Researcher: The target is bacterial NADPH-dependent 7-cyano-7-deazaguanine reductase: MQSDESRRDILEVFDNTFPNRDYEIETICPEFTSVCPKTGQPDFGVIEFRYVPDEVCVELKSLKFYLQSFRNDGIFYENVTNTILDDLVAKLAPRKITVTAKFSPRGGISTNVVVNWEKPAN

The starting minibinder is: GRPLPPRGTPEFRRYAEKYIDVGQRYYRQNRATLTDEAFEAFRDRLDAYVDRNFAAFLALSDDEVIRAVQ

Predicted starting complex, target first:
């Protein structure tokens, strides 16, 4: 059975060797594309991740392939950004994460989508 | 101009994939200096080129398209 969760499996992780301190990783992915669900025209964007790792960090080659997997998806900016957050949270279980998607303007209108997640306190 | 191919057709997929490849190539070539406004202007010129020159758009290399759009 292949579903939206199979895209999540593209993401790979490696061990965080400094789990006893909080540090922030910024990853900037400038070549994101998807397709407008209304017009069918390609959209271009920059996906930025800022996260504090817990046990694992995201492996960057797999992240590239994961992001490329949206290339032909007709998906609204808001939905794709929230999907990326959910997939990263599921694979990384970070202490906190912010995903910022900055989509190239059309008609002079720019859209940035910012989504956040923080691991619940115990 | 020519309307875009219907969504869900093989011709539409070829159009969309070529468009993305051209856009990504242009972005990579210019990433150090490219503003949002300049990239939007390039995309507008690319849209106009496709409208007038659909067959050439599909047939030319990405670099040939970028030069033609300039």

Modeller: All structures and binding changes here are computed predictions, not measurements.

Researcher: The first design changes R to S at position 7, in a binder loop. The arginine hydrogen-bonds to the backbone of target P37 and rests against G40. Does this compromise recognition of the target?

Modeller: No, predicted recognition is essentially unaffected. Serine only grazes target T39, so the arginine's contacts seem dispensable. The starting design remains the template.

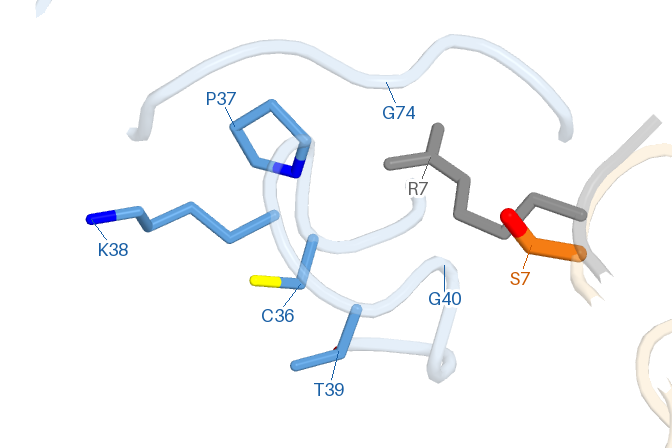
R to S at position 7, with the old side chain gray, the new one orange, and target residues including P37, T39 and G40 blue. Here and below, any dashes link polar atoms that lie close in one sampled model; the text counts only contacts that most of the models share.

Researcher: In helix 2, binder R43 forms a salt bridge with target D43, contacts F44 and R106, and hydrogen-bonds to the P105 backbone. Gain, loss or no change from R to Q at position 43?

Modeller: No real change is predicted. Glutamine keeps only the contact with target F44. Removing a positive charge beside target R106 may offset the lost bonds.

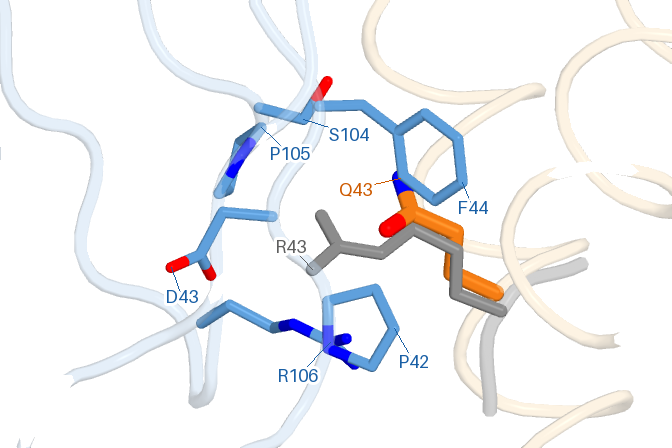
R to Q at position 43, with target D43, F44, P105 and R106.

Researcher: Binder F12, in helix 1, lies against target G40. Does F to H at position 12 disrupt association?

Modeller: No, modelled association is strongly promoted. Histidine hydrogen-bonds to the backbone of target G40, and binder Y15 gains contact with target P42. An exposed backbone probably suits a ring with a polar nitrogen better than a purely hydrophobic one. This becomes the template.

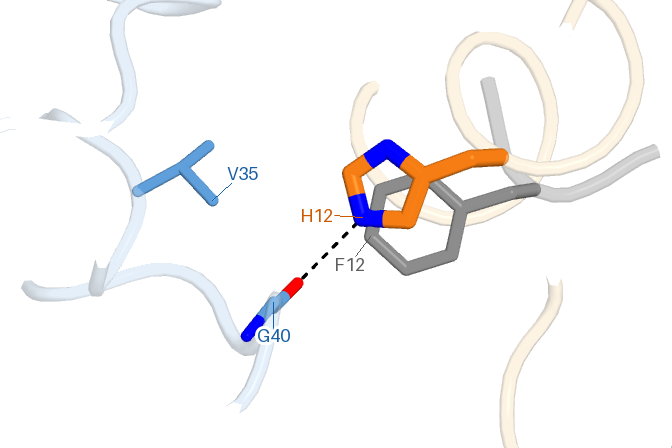
F to H at position 12, with target V35 and G40.

Researcher: Next come E to L at position 40 and R to K at position 43. In helix 2, binder E40 contacts target P105 and R106 and hydrogen-bonds to the G107 and G108 backbone, while binder R43 engages target F44, P105 and R106. Does the pair compromise recognition?

Modeller: Yes, predicted recognition is severely compromised. The binder cannot be placed reliably, so its new contacts are unknown. Leucine's side chain cannot make glutamate's hydrogen bonds, a plausible cause, though either mutation could contribute.

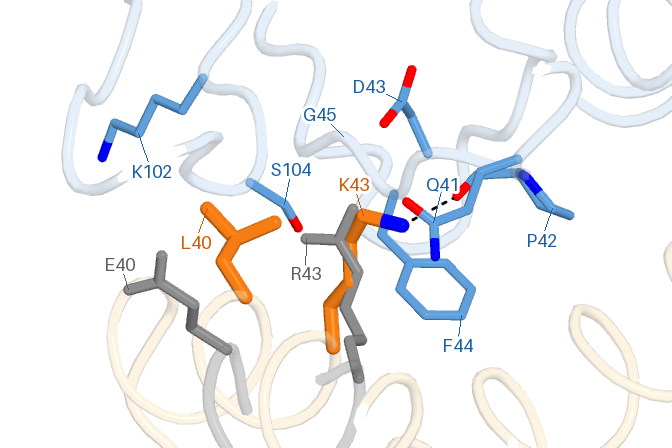
E to L at position 40 and R to K at position 43, with target P42, D43, F44 and S104.

Researcher: Gain, loss or no change from E to I at position 40 alone, replacing that glutamate against the target's P105 to G108 loop?

Modeller: A predicted loss. Isoleucine touches only target P105, and binder D36, F39 and R43 lose contact with target P105, S104 and F44, respectively. The carboxylate's backbone bonds probably help seat helix 2.

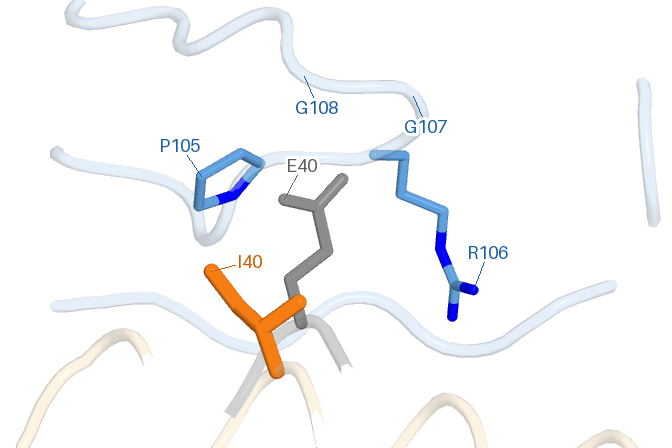
E to I at position 40, with target P105, R106, G107 and G108.

Researcher: Binder G23 in helix 1 skims target F44, and binder D36 in helix 2 contacts target P105. Do G to L at position 23 and D to Y at position 36 disrupt association?

Modeller: Yes, modelled association is badly disrupted. Binder L23 and Y27 now meet target F44, and the new tyrosine sits on P105. However, binder Y19 and R43 lose target F44, and binder E40 loses its bond to target G107. Added bulk at either site may displace existing contacts.

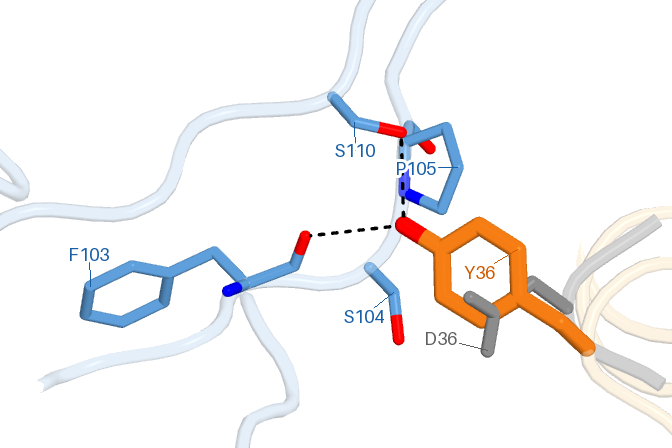
D to Y at position 36, with target F103, S104, P105 and S110.

Researcher: Now take R to D at position 13, in helix 1, with R to M at position 43. The first arginine just reaches target N72; the second engages F44, P105 and R106. Is recognition compromised?

Modeller: Yes, it is predicted to suffer. Aspartate finds no stable partner, and methionine retains only target F44. Since position 43 tolerates glutamine, the charge reversal at 13 is suspect, but it is not isolated.

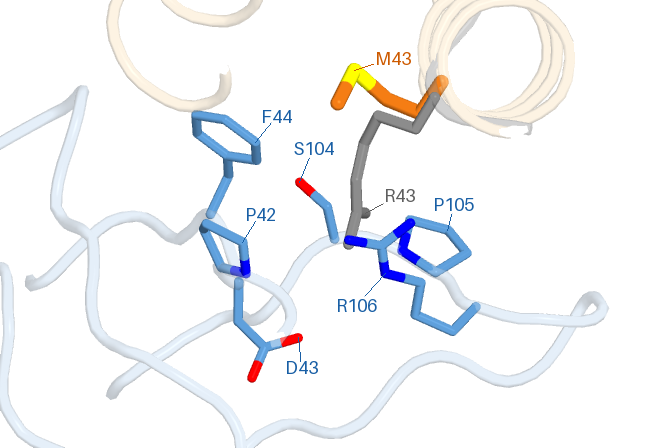
R to M at position 43, with target F44, P105 and R106.

Researcher: In this template, binder R7 lies against target P37 and G40, while binder E17 in helix 1 brushes target R71 and N72. Gain, loss or no change from R to I at position 7 with E to N at position 17?

Modeller: A predicted gain, and both enter the template. Isoleucine contacts target V35, P37, G40 and G74, and asparagine hydrogen-bonds to N72. Binder R13 also bonds to target N72, and binder H12 reaches target V35. Nonpolar packing, amide hydrogen bonding or both could be responsible.

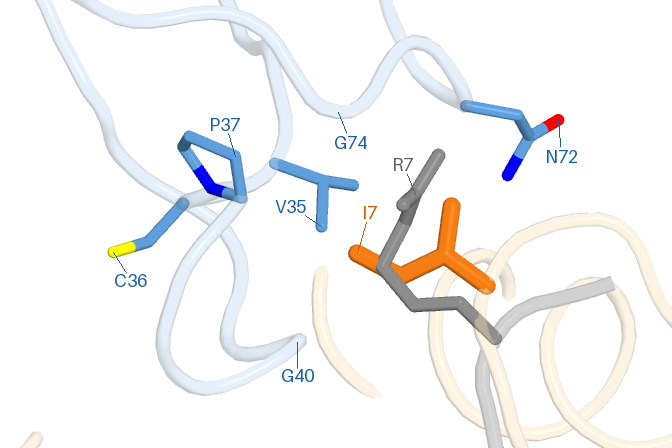
R to I at position 7, with target V35, P37, G40 and G74.

Researcher: Further along helix 1, binder Q24 hydrogen-bonds to the backbone of target E31, and binder Y27 has no lasting contact. Do Q to L at position 24 and Y to K at position 27 disrupt association?

Modeller: No, predicted association is promoted, and both are carried forward. Leucine spans target E31, T33 and F44, while lysine grazes P30. Binder R43 gains a backbone bond to target P42 and contact with R106. Covering the target's strand surface may outweigh the lost hydrogen bond, though neither mutation can take sole credit.

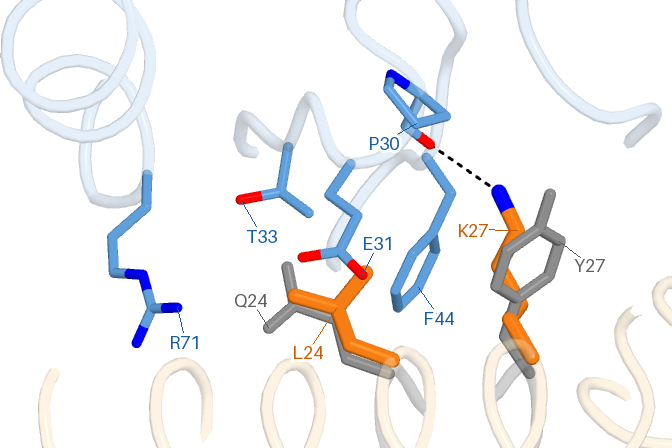
Q to L at position 24 and Y to K at position 27, with target P30, E31, T33 and F44.

Researcher: Binder R43 now bonds to the target backbone at P42 and P105 and contacts F44 and R106. Does R to L at position 43 compromise recognition?

Modeller: No, computed recognition is about the same, and the template stays. Leucine keeps target F44, while binder Y19 and D47 gain hydrogen bonds to target R106 and Q41, respectively, perhaps compensating.

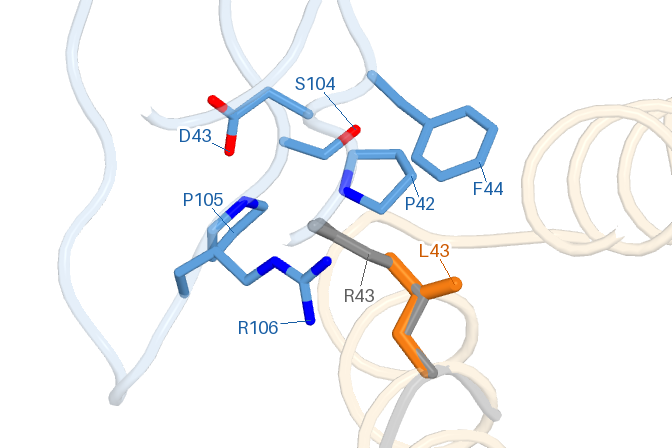
R to L at position 43, with target P42, F44, P105 and R106.

Researcher: Binder I7 sits against target V35, P37 and G40. Gain, loss or no change from I to L at position 7?

Modeller: No appreciable change is predicted, so isoleucine stays. Leucine holds only target V35, suggesting that a close fit to P37 and G40 matters little.

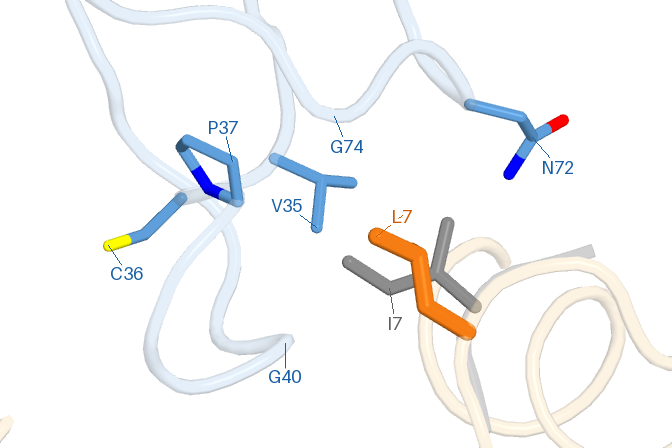
I to L at position 7, with target V35, P37 and G40.

Researcher: Consider R to M at position 43 with D to G at position 44, both in helix 2. The arginine engages target P42, F44, P105 and R106; the aspartate scarcely reaches R106. Is association disrupted?

Modeller: No, modelled association is largely unaffected, and neither is kept. Methionine lies against target F44 and R106, glycine has no steady partner, and binder Y19 bonds to target R106. Methionine's tolerance here adds suspicion to the earlier aspartate at binder position 13, although the templates differ.

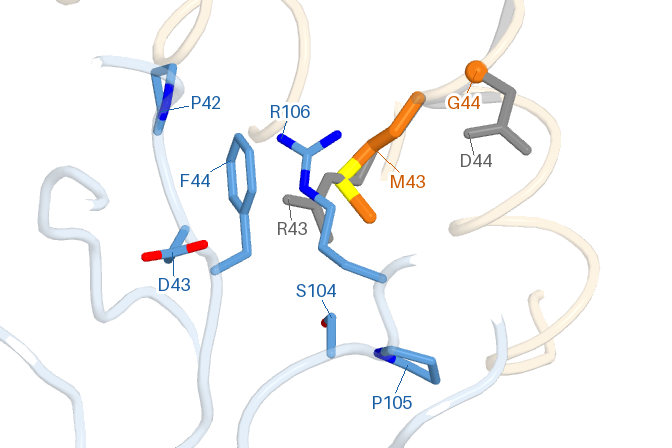
R to M at position 43 and D to G at position 44, with target F44 and R106.

Researcher: Binder I20, in helix 1, touches target T33, P42 and R71. Does I to V at position 20 compromise recognition?

Modeller: No, predicted recognition holds level. Valine reaches the same target residues, so the extra carbon appears unnecessary. The template is unchanged.

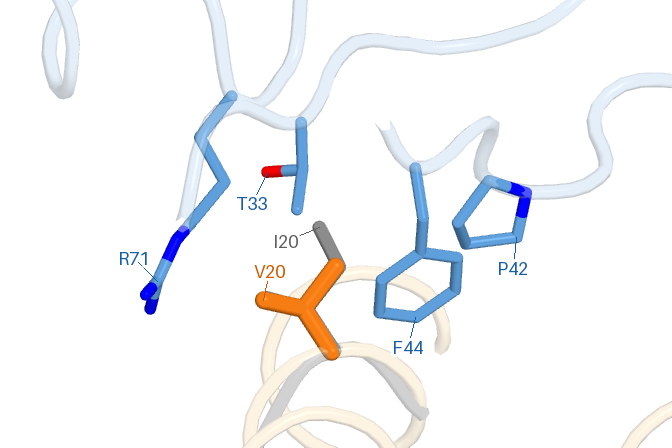
I to V at position 20, with target T33, P42 and R71.

Researcher: Binder Y19 in helix 1 covers target P42 and F44, and binder E40 grips the target's P105 to G108 loop. Gain, loss or no change from Y to N at position 19 with E to R at position 40?

Modeller: A predicted loss. Asparagine keeps only target P42, and arginine gives up the loop bonds while bringing positive charge near R106. Binder F39 loses target S104, and binder R43 and D47 lose their respective packing and salt bridge with target R106. Repulsion and the missing ring may both contribute.

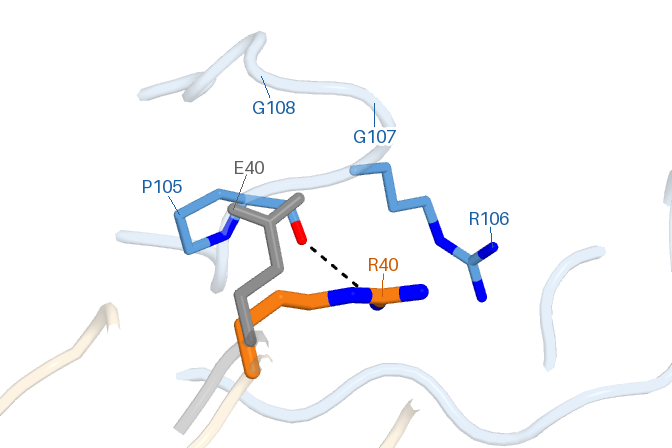
E to R at position 40, with target P105, R106, G107 and G108.

Researcher: Binder D21, in helix 1, forms a salt bridge with target R71. Does D to N at position 21 disrupt association?

Modeller: No, computed association hardly moves, and aspartate stays. Asparagine hydrogen-bonds to target R71, so a neutral polar partner seems sufficient.

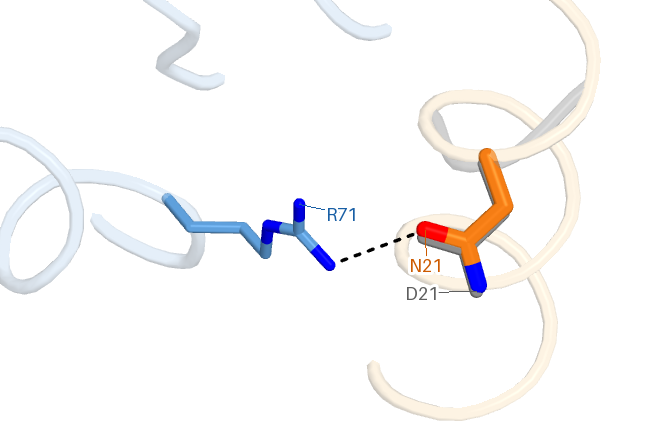
D to N at position 21, with target R71.

Researcher: What about I to N at position 20 with L to E at position 24? The isoleucine contacts target T33, P42 and R71, and the leucine E31, T33 and F44. Is recognition compromised?

Modeller: Yes, predicted recognition falls sharply. Asparagine hydrogen-bonds to target T33 but leaves P42 and R71. Glutamate still touches target F44 but sits against the like-charged E31. Binder R43 also loses its bond to target P42 and its packing with R106. Burying polar groups and pairing like charges are both plausible costs.

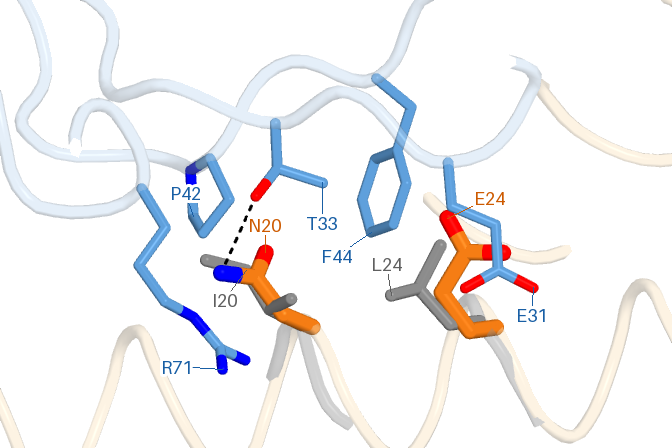
I to N at position 20 and L to E at position 24, with target E31, T33, P42 and F44.

Researcher: Gain, loss or no change from I to A at position 20 alone, trimming the side chain that meets target T33, P42 and R71?

Modeller: No meaningful change is predicted, and the template stands. Alanine touches only target T33, so lost bulk at this position probably does not explain the previous design's decline.

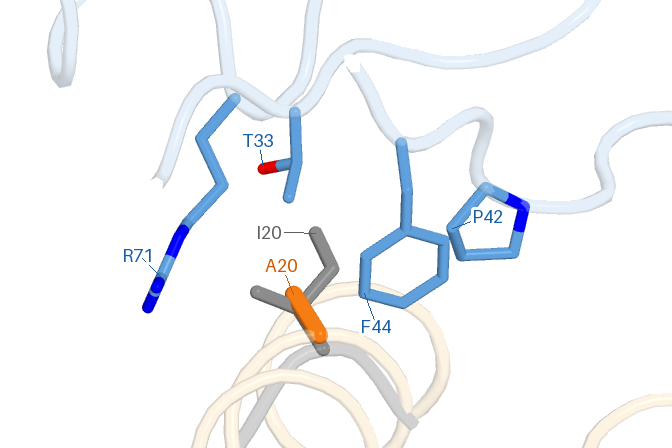
I to A at position 20, with target T33, P42 and R71.

Researcher: Binder L24 spans target E31, T33 and F44, and binder F39 in helix 2 rests on target F44 and S104. Do L to V at position 24 and F to R at position 39 disrupt association?

Modeller: Yes, modelled association is heavily disrupted. Valine merely brushes target E31 and F44, and arginine only skims S104. Both withdraw hydrophobic cover from target F44, a likely cause, though their shares are unknown.

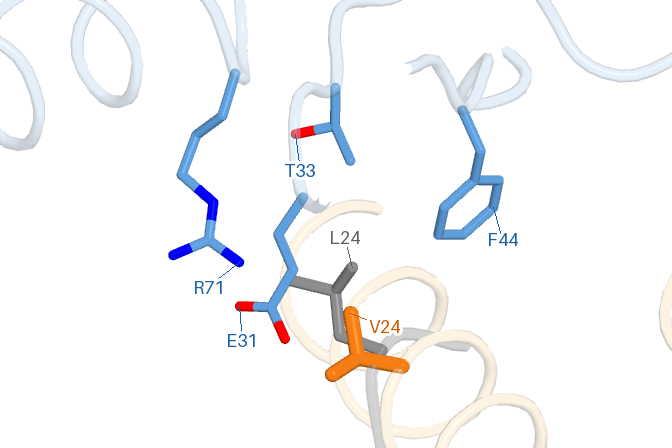
L to V at position 24, with target E31, T33 and F44.

Researcher: Binder N17 hydrogen-bonds to target N72, and binder Y19 covers target P42 and F44. Do N to Q at position 17 and Y to Q at position 19 compromise recognition?

Modeller: Yes, predicted recognition is greatly compromised. Binder Q17 only grazes target R71, binder Q19 keeps only target P42, and binder R13 loses its bond to target N72. The longer amide at 17 may fit poorly, the aromatic ring may be missed, or both.

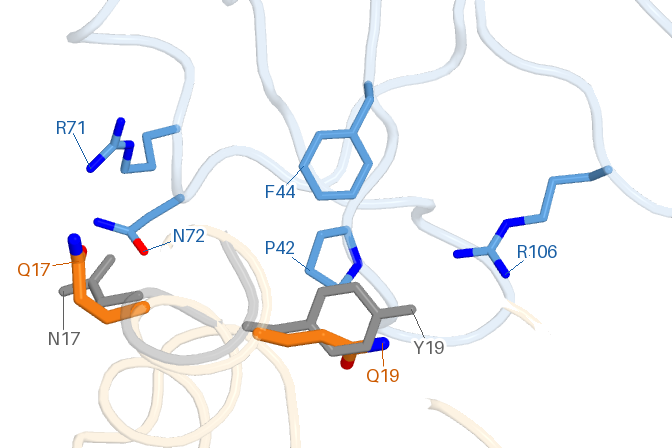
N to Q at position 17 and Y to Q at position 19, with target P42, F44, R71 and N72.

Researcher: Which design is best overall?

Modeller: The template carrying I7, H12, N17, L24 and K27. Its interface is confidently modelled, and its predicted binding is far better than the starting design's: GRPLPPIGTPEHRRYANKYIDVGLRYKRQNRATLTDEAFEAFRDRLDAYVDRNFAAFLALSDDEVIRAVQ

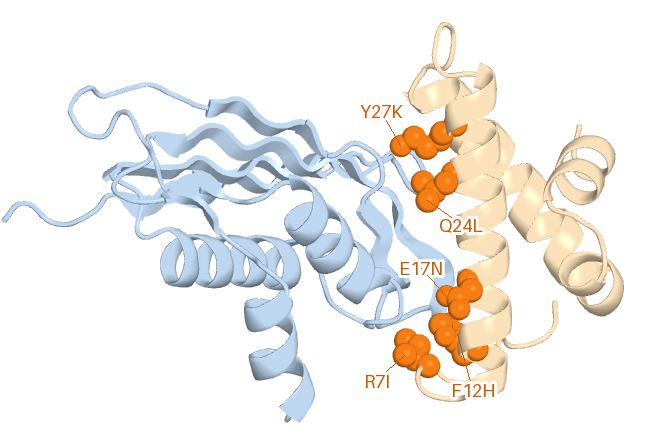
The whole final complex, with the target pale blue, the binder pale orange and side chains that differ from the start as orange spheres.

Researcher: What does this target want from a binder?

Modeller: The predictions favor side chains that hydrogen-bond to its loop backbones: histidine at binder position 12 for target G40, and glutamate at 40 for target G107 and G108. Single mutations support both.

Paired mutations suggest keeping large hydrophobic or aromatic side chains, binder Y19, L24 and F39, around target F44, and polar partners, binder R13 and N17, at target N72. Other binder positions look more forgiving: 7 accepts isoleucine or leucine, 20 smaller nonpolar residues, 21 asparagine, and 43 glutamine or leucine.

The predictions disfavor hydrophobic replacements at binder position 40. Less certainly, they argue against positive charge at 39 or 40, acids at 13 or 24, a polar residue at 20, and added bulk at 23 and 36 together.